A minibinder against an IPExxxVDY family protein from Chitinophaga

An aspartate on a loop of the target stood at the centre of this binding site, within reach of both helices of the binder and of its N-terminal loop. The target was an IPExxxVDY family protein from Chitinophaga, and its partner was a minibinder of 63 residues. All structures and effects on binding described here were computed, and none was measured in an experiment.

Target sequence: MKDAIIITDSTFELSDFKAYAKRLFEFKEANESKIEYYIPYEQESYFSISKDNSMFDLMEPYEKKIIASEFETFNIFASLFYDFRYVQSLVASIPSERKIFIDNDHGTIMRKEDFLSLNSYEEFIKGFE

Starting binder sequence: GFPSKFLDLLNRELNEMDARIANGELKASDPDYQELKKIIAERQVERDGVEKEREARRRKRAA

Folding the sequences together gives this model.
């Protein structure tokens, strides 16, 4: 199971991700805090997005500085997945006027363009070394 | 190593489930509980491997 953290301005809500995901995936379950998608009996089909602003408190000082420099107010979302292309497809579907950053949970926060240029999850977690 | 925000979140969820098990509100055999433990263990192994690789690279460059 793989993960990615998505950072947005405070006008982004889980409902925006639900709208974008619905065009790409047939999702099975939603509530006010989580969107899930999976194909029954298919291994490695699981995909989810949850809103959790408490993750900000877990960030390193330099990560907090990046977020504060890019966003006046923000929301933080955690995504779980097996297929890295699912999260890339979702991010690619977000309109270009909506500013987002992606955190690999390994010390790198990257812009949407950099994230979409990656060829694999392995490249994503290596960051910009 | 670099601390995982995601692992800290998952461990918080696991601790809540452990409390429910202790109170008899949830069984330890619950499939969501067992899946969460598996996810946490898999993520920890992956992160340990990444950190070991990064540490080895730093030591090589310093030599």
């Amino acid at each position: 199971m793989k993960d990615a953290i998505i950072i947005t301005d405070s006008t982004f809500e889980l409902s925006d991700f639900k709208a974008y995901a619905k065009r790409l995936f047939e999702f099975k379950e939603a509530n006010e805090s989580k969107i899930e998608y999976y194909i029954p009996y298919e291994q490695e089909s699981y995909f989810s997005i949850s809103k959790d602003n408490s993750m900000f408190d877990l960030m390193e000082p330099y990560e907090k500085k990046i977020i504060a420099s890019e966003f006046e107010t923000f929301n933080i979302f955690a995504s779980l997945f097996y297929d890295f292309r699912y999260v890339q497809s979702l991010v690619a579907s977000i309109p270009s006027e909506r500013k987002i950053f992606i955190d690999n949970d390994h010390g790198t926060i990257m812009r949407k363009e950099d994230f979409l240029s990656l060829n694999s999850y392995e490249e994503f977690i290596k960051g910009f070394e | 190593g670099f601390p995982s925000k995601f692992l800290d979140l998952l461990n918080r969820e696991l601790n809540e489930m452990d409390a429910r098990i202790a109170n008899g509100e949830l069984k330890a055999s619950d499939p969501d509980y067992q899946e969460l433990k598996k996810i946490i263990a898999e993520r920890q192994v992956e992160r340990d491997g990444v950190e070991k690789e990064r540490e080895a690279r730093r030591r090589k460059r310093a030599a």

That aspartate, Asp105, formed an acidic cluster with target Glu63 and Asp103, beside a nonpolar surface that included Ile5, Met55, Leu58, Ala78 and Leu80. The binder's first helix lay across both regions, while its second ran from target Met1 past His106 to Glu129. Each candidate was compared with the template, meaning the best design up to that point, and its mutations were carried forward only if it ranked higher.

1. F2Y added a hydroxyl group to Phe2, which lay in the binder's N-terminal loop against target Glu60, Tyr62, Glu63, Asp105, His106 and Gly107. Predicted affinity was essentially unchanged, and the starting design remained the template. The candidate could not be placed reliably on the target, so the surroundings of the hydroxyl were unknown.

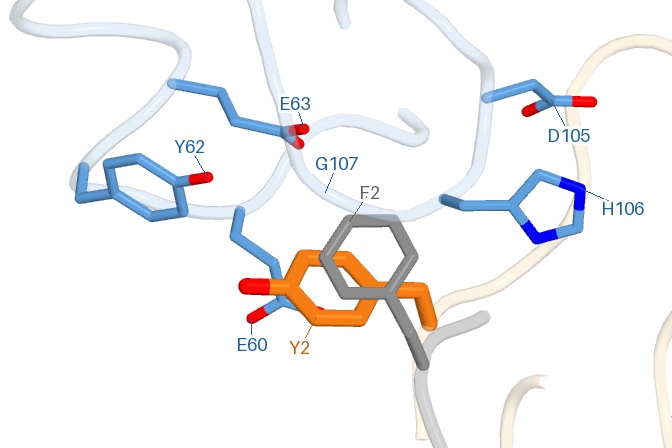
F2Y is shown with the old side chain in gray, the new one in orange, and target Glu60, Tyr62, Glu63, Asp105, His106 and Gly107 in blue. Each close-up shows one of several predicted models, with close polar atoms joined by dashes; the text goes by what most predictions agree on, which may be fewer bonds.

2. K5Q put a neutral amide in place of Lys5 in the first helix. The lysine had rested against target Ile5, Leu58 and Met59, formed salt bridges with Glu63, Asp103 and Asp105, and hydrogen-bonded to Asp105 through its own backbone. The mutation was predicted to impair binding and was dropped. No dependable structure emerged, but glutamine probably left the acidic cluster without a compensating charge.

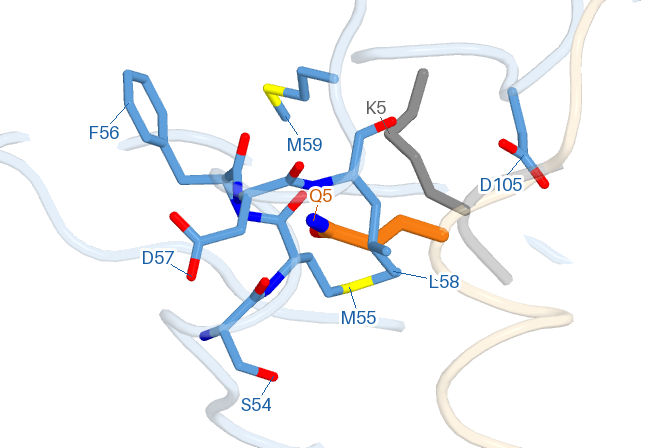
K5Q is laid onto the template's pose, near target Met55, Leu58, Met59 and Asp105.

3. F2N and V50S were made together. Binder Phe2 had covered the target loops around Glu60 and His106, while Val50, in the second helix, had touched target His106 and Ile125. The pair came out behind in the prediction, and neither was kept. Both mutations traded nonpolar surface for a small polar group, which may have cost packing, but the binding geometry was uncertain and their effects could not be separated.

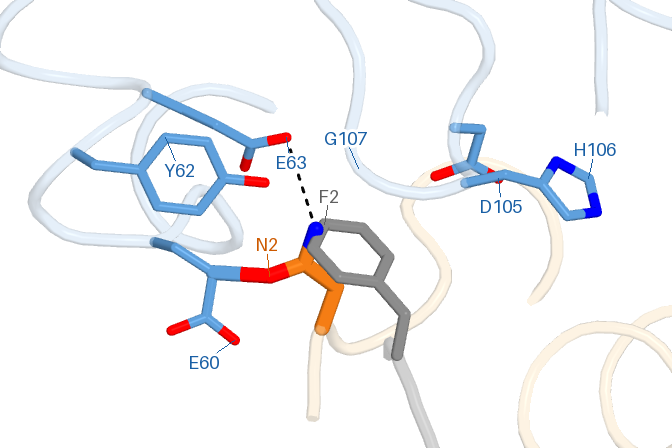
F2N is shown with target Glu60, Tyr62, Glu63, Asp105, His106 and Gly107.

4. F6R introduced a positive charge at Phe6, whose ring reached from the first helix to target Asp3, Met55, Ala78 and Leu80. Predicted affinity decreased, and the template stood. The arginine's contacts could not be assigned. Although Asp3 offered a possible partner, the rest of the patch was nonpolar and probably gave little in return for stripping water from a charged group.

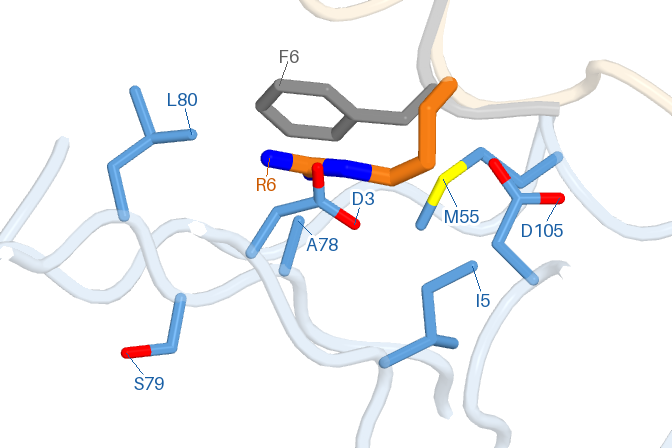
F6R is shown among target Asp3, Ile5, Met55, Ala78, Ser79, Leu80 and Asp105.

5. S4R replaced Ser4, a binder loop residue hydrogen-bonded to target Asp105. The candidate came out level with the template in the prediction and was not adopted. Extra positive charge near an acidic surface thus brought no evident benefit, and the model was too uncertain to show why.

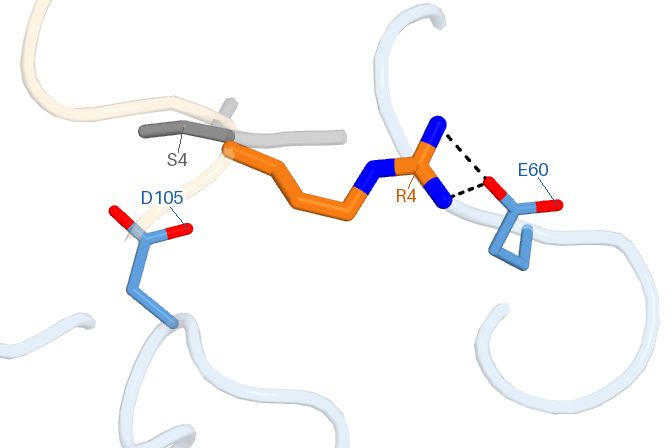
S4R is shown beside target Glu60 and Asp105.

6. F6N substituted a short amide for the binder ring that lay on target Asp3, Met55, Ala78 and Leu80. This was predicted to impair binding, so phenylalanine stayed. The complex was poorly defined, but asparagine and arginine together suggested that this patch disfavored polar side chains, whether charged or neutral.

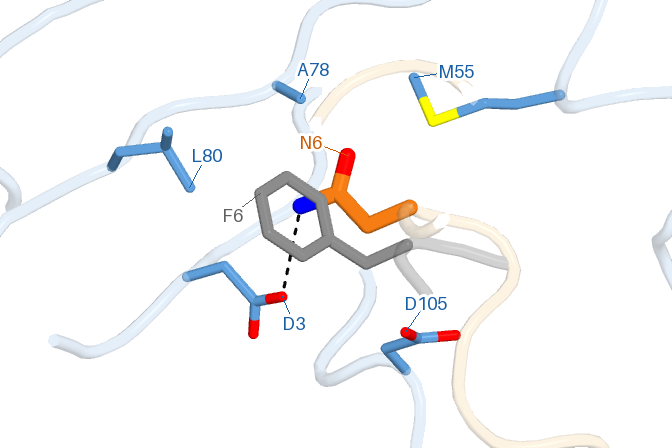
F6N is shown with target Asp3, Met55, Ala78, Leu80 and Asp105.

7. R12H altered Arg12 of the first helix, which only grazed target Ser54 and Leu58. Predicted affinity decreased, and the mutation was set aside. Such slight contacts did not explain the result, and the histidine had no trustworthy placement. Loss of a longer-range attraction to the acidic target was one possibility.

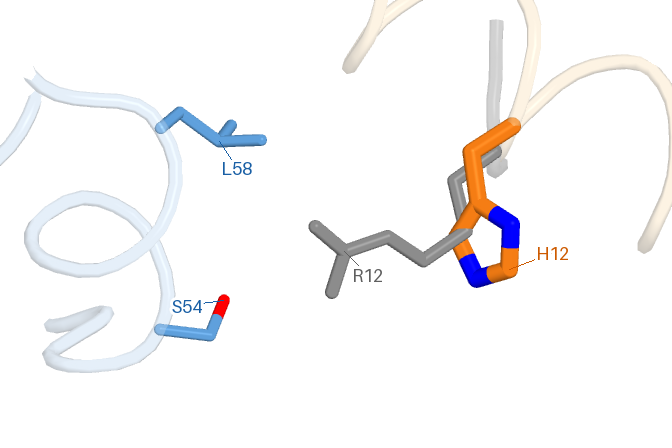
R12H is superimposed on the template's pose, beside target Ser54 and Leu58.

8. K5R kept the charge of binder Lys5 but changed the group presented to target Glu63, Asp103 and Asp105. The candidate came out behind in the prediction and was discarded. Its contacts were unresolved, yet the outcome implied that charge alone was insufficient. The broad, flat guanidinium of arginine may have fitted poorly where a compact ammonium group had sat.

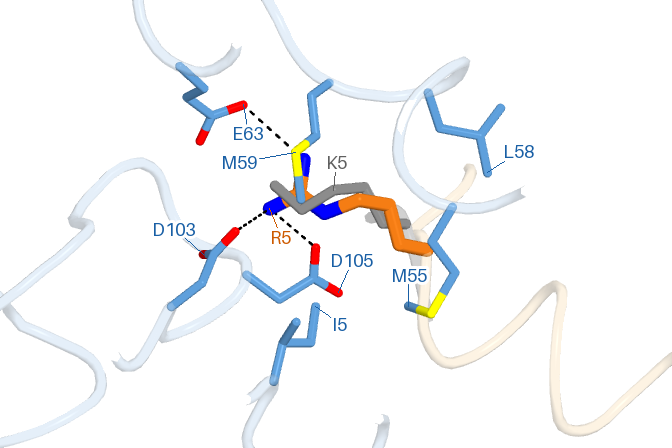
K5R is shown with target Ile5, Met55, Leu58, Met59, Glu63, Asp103 and Asp105.

9. K5H placed an imidazole at the same binder position, from which lysine had stretched past target Leu58 and Met59 into the acidic cluster. Predicted affinity decreased, and Lys5 was retained. The model gave no firm arrangement, but histidine, being shorter and mostly uncharged at neutral pH, probably supplied neither the reach nor the charge of lysine.

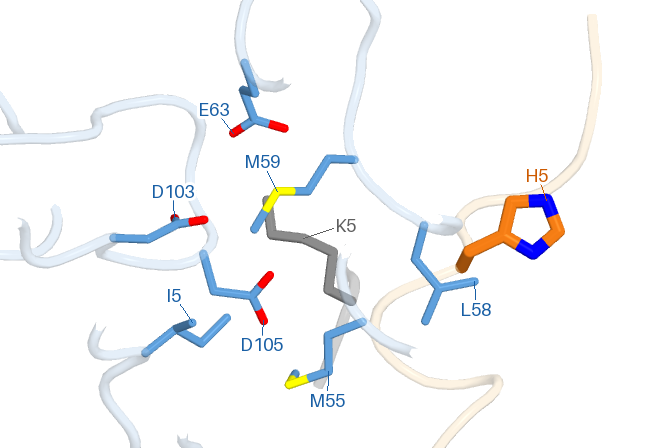
K5H is laid onto the template's pose, among target residues including Leu58, Met59, Glu63, Asp103 and Asp105.

10. L7P changed Leu7, a residue of the first helix with no consistent contact to the target. The mutation was predicted to impair binding and went no further. No reliable complex was obtained. Proline lacks a backbone amide hydrogen and restricts the chain's geometry, so it may have distorted the turn that positioned binder Lys5 and Phe6.

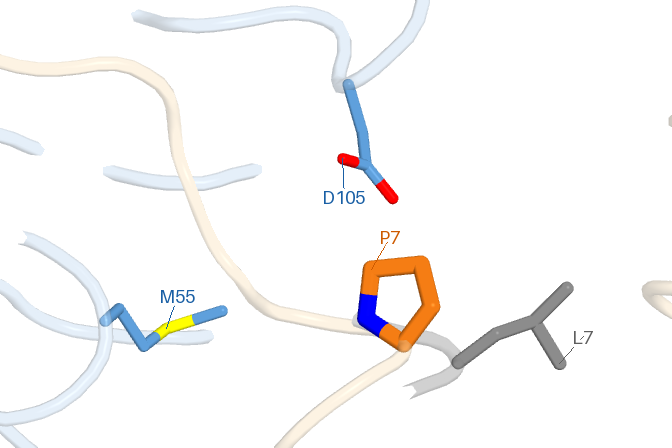
L7P is overlaid on the template's pose, with target Met55 and Asp105.

11. F2Q exchanged the ring of binder Phe2, spread between the target's Glu60 and His106 regions, for a flexible amide. Predicted affinity held about steady, and the template was kept. Gln2 touched Glu60 and hydrogen-bonded to the backbone of target Gly107. That bond may have offset the lost packing, and an aromatic ring did not appear essential here.

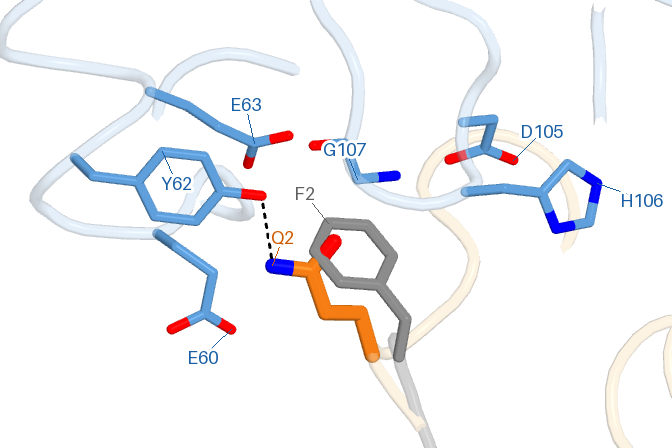
F2Q is shown against target Glu60, Tyr62, Glu63, Asp105, His106 and Gly107.

12. E42V removed the charge of Glu42, which brushed target Met1 from the second helix. It made no appreciable difference to predicted binding and was not carried forward. Val42 found no lasting partner. Elsewhere, binder Glu53 met target Lys126 while binder Phe2 and Phe6 lost some packing. Position 42 seemed to contribute little in this template.

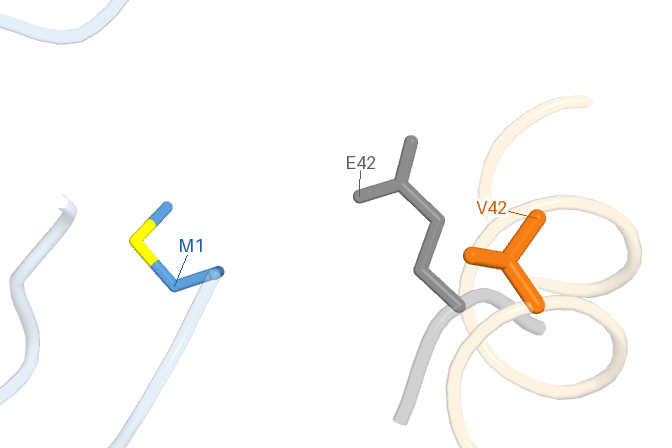
E42V is shown next to target Met1.

13. R12E reversed the charge of binder Arg12, at the fringe of the interface by target Ser54 and Leu58. The candidate came out behind in the prediction, leaving arginine in place. Its binding mode was uncertain. Both replacements at this position had removed a positive charge, consistent with an electrostatic role near target acids such as Asp52.

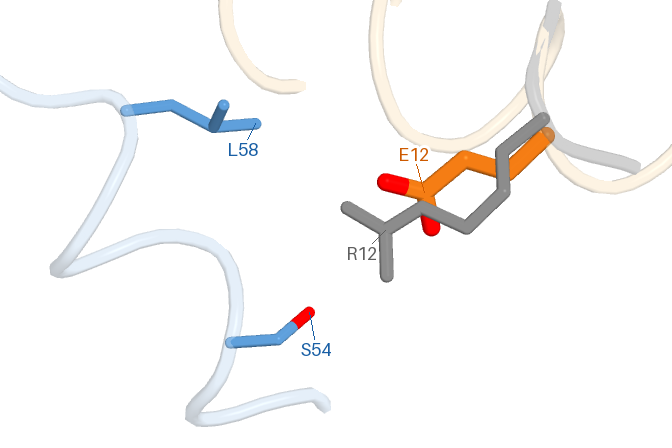
R12E is laid onto the template's pose, near target Ser54 and Leu58.

14. E35R reversed the charge of Glu35, a residue of the second helix that had no regular partner on the target. Predicted affinity increased, and this candidate became the template. Arg35 made only glancing contact with target Glu36 and Tyr46. Elsewhere, binder Phe6 gained packing with target Ser79, Ile39 reached target Leu80, and Glu42 hydrogen-bonded to target Tyr82. Binder Asp8 and Arg54 lost some packing, and Arg57 no longer lay close to the like-charged target Lys126. Relief of repulsion from Glu36 may have let this end of the helix settle closer.

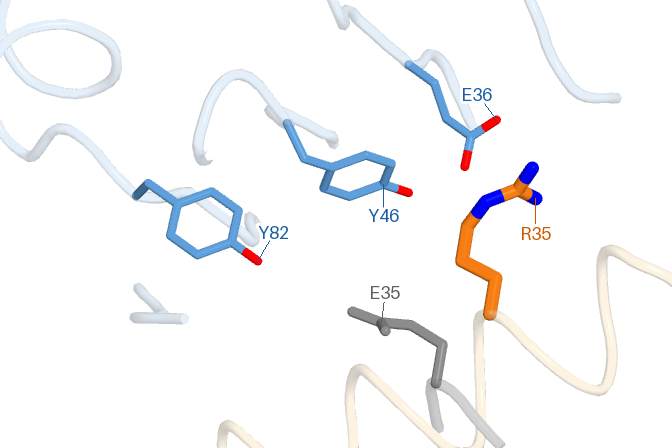
E35R is shown with target Glu36, Tyr46 and Tyr82.

15. F6M put a flexible thioether chain in place of binder Phe6, which now touched target Asp3, Ile5, Met55, Ala78, Ser79 and Leu80. The mutation was predicted to improve binding and joined E35R in the template. Met6 kept the contacts with Asp3, Ala78 and Leu80, along with the hydrogen bond from its backbone to target Asp105, and binder Asp8 returned to target Leu58. Methionine touched less of the target, so extent of contact did not explain the gain. It probably preserved the nonpolar character that arginine and asparagine lacked while adapting more easily than a rigid ring.

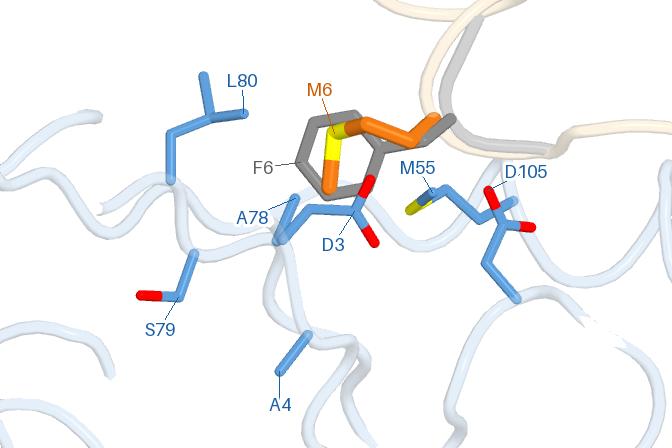
F6M is shown among target Asp3, Ala4, Met55, Ala78, Ser79, Leu80 and Asp105.

16. L9F enlarged Leu9, which leaned from the first helix on target Asp52 and Met55. The prediction placed the candidate about even with the template, which stayed as it was. Phe9 kept both neighbors and added target Ser50 and Ala78, while binder Met6 reached Met55 and binder Arg12 formed a salt bridge with Asp52. Binder Phe2, however, lost contact with target Tyr62, Asp105 and His106, so gains in one region may have been cancelled in another.

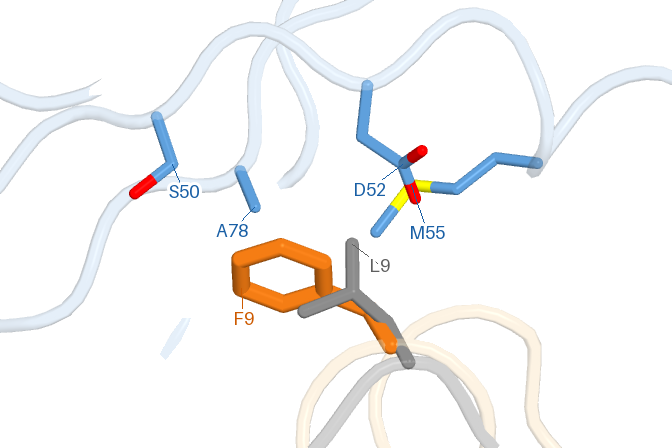
L9F is shown with target Ser50, Asp52, Met55 and Ala78.

17. R47H shortened Arg47 in the second helix. The arginine had formed a salt bridge with target Asp105, hydrogen-bonded to that residue's backbone and lain against His106. This candidate came out ahead in the prediction and was taken as the template. His47 kept only the His106 contact, which binder Glu51 now shared. Binder Lys5 also lost its salt bridge to Asp105, and Glu42 lost a hydrogen bond to the backbone of target Met1. These changes did not readily account for the gain, although a compact ring may have suited the space beside His106.

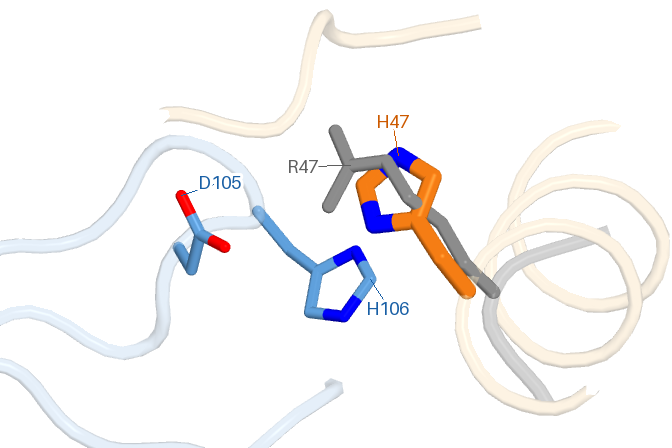
R47H is shown beside target Asp105 and His106.

18. I39V trimmed one carbon from Ile39, which sat in the second helix against target Met1, Tyr46 and Leu80. Predicted affinity decreased, so isoleucine was retained. Val39 reached only Met1. Among other shifts, binder Glu42 lost its hydrogen bond to target Tyr82 and binder Glu46 approached the like-charged target Asp3, although binder Arg43 gained a salt bridge with Asp105. Valine was probably too short to fill this nonpolar patch.

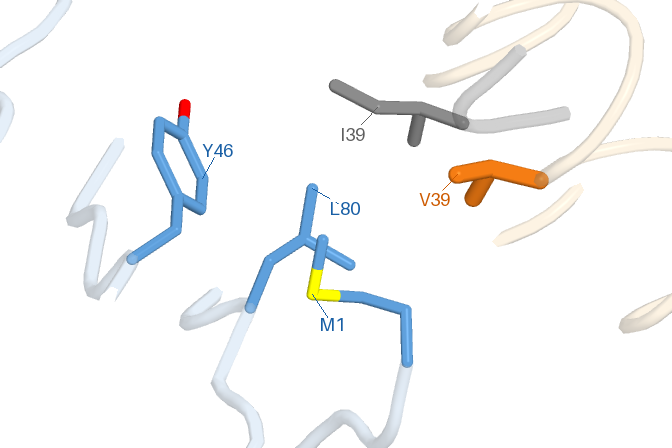
I39V is shown with target Met1, Tyr46 and Leu80.

19. L9S and G49R changed one position in each helix. Binder Leu9 had touched target Asp52 and Met55, whereas Gly49 had made no persistent contact. Together they were predicted to improve binding, and both were kept. Ser9 hydrogen-bonded to Asp52 while still touching Met55, and Arg49 formed a salt bridge with target Glu122. Binder Lys5 and Met6 gained packing with target Asp105 and Met55 respectively, though binder Glu46 now lay near the negative charge of Glu122. Either new polar interaction could have helped, but neither mutation was examined alone.

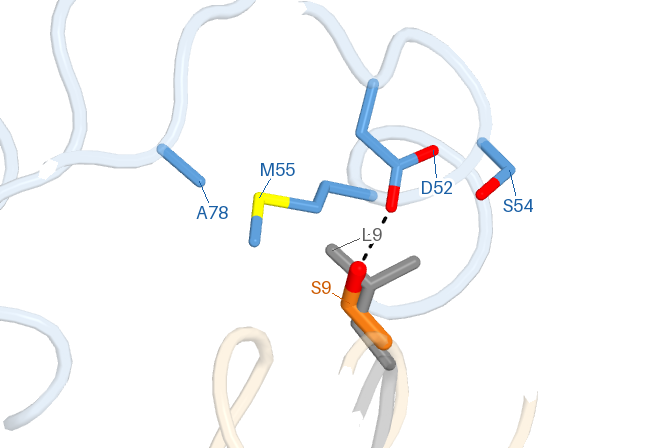
L9S is shown with target Asp52, Ser54, Met55 and Ala78.

The best design overall was candidate 19, which carried F6M, L9S, E35R, R47H and G49R. It came out far ahead of the starting design in the prediction, and its interface was modelled with confidence.

Final binder sequence: GFPSKMLDSLNRELNEMDARIANGELKASDPDYQRLKKIIAERQVEHDRVEKEREARRRKRAA

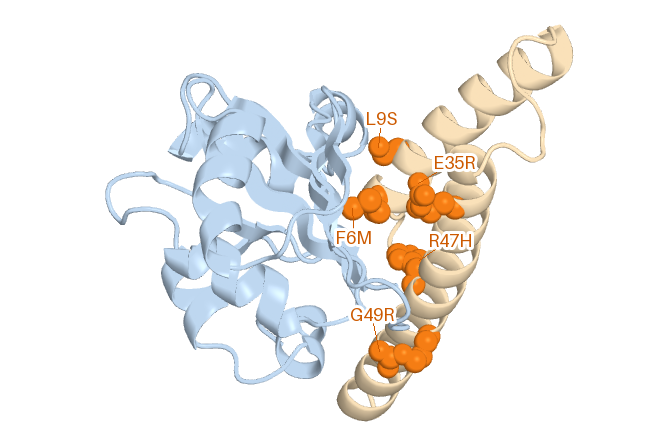
The whole final complex is shown with the target in pale blue, the binder in pale orange, and the side chains that differ from the start as orange spheres.

Across the series, the predictions favored a binder anchored at positions 5, 6 and 39. At position 5 they preferred lysine to every alternative tried, with its chain on nonpolar residues and its charge paired with target Glu63 and Asp103, beside Asp105. Position 6 called for a nonpolar side chain over target Met55, Ala78 and Leu80, with methionine ahead of phenylalanine. Position 39 was better served by isoleucine than by valine, apparently because it could span target Met1, Tyr46 and Leu80.

Around this core, the predictions favored arginine at binder positions 12 and 35, near acidic parts of the target, and histidine at position 47, against target His106. Ser9 and Arg49 were favored as a pair. Binder Arg43 formed a salt bridge with target Asp3 in the final model, as did Arg57 and Arg61 with target Glu129, but these positions were never varied. Positions 2, 4 and 42 tolerated the single mutations tried. The changes to avoid, by the same predictions, were replacing Lys5, putting a polar group at position 6, removing the positive charge at position 12, shortening Ile39, placing proline at position 7, and combining small polar residues at positions 2 and 50.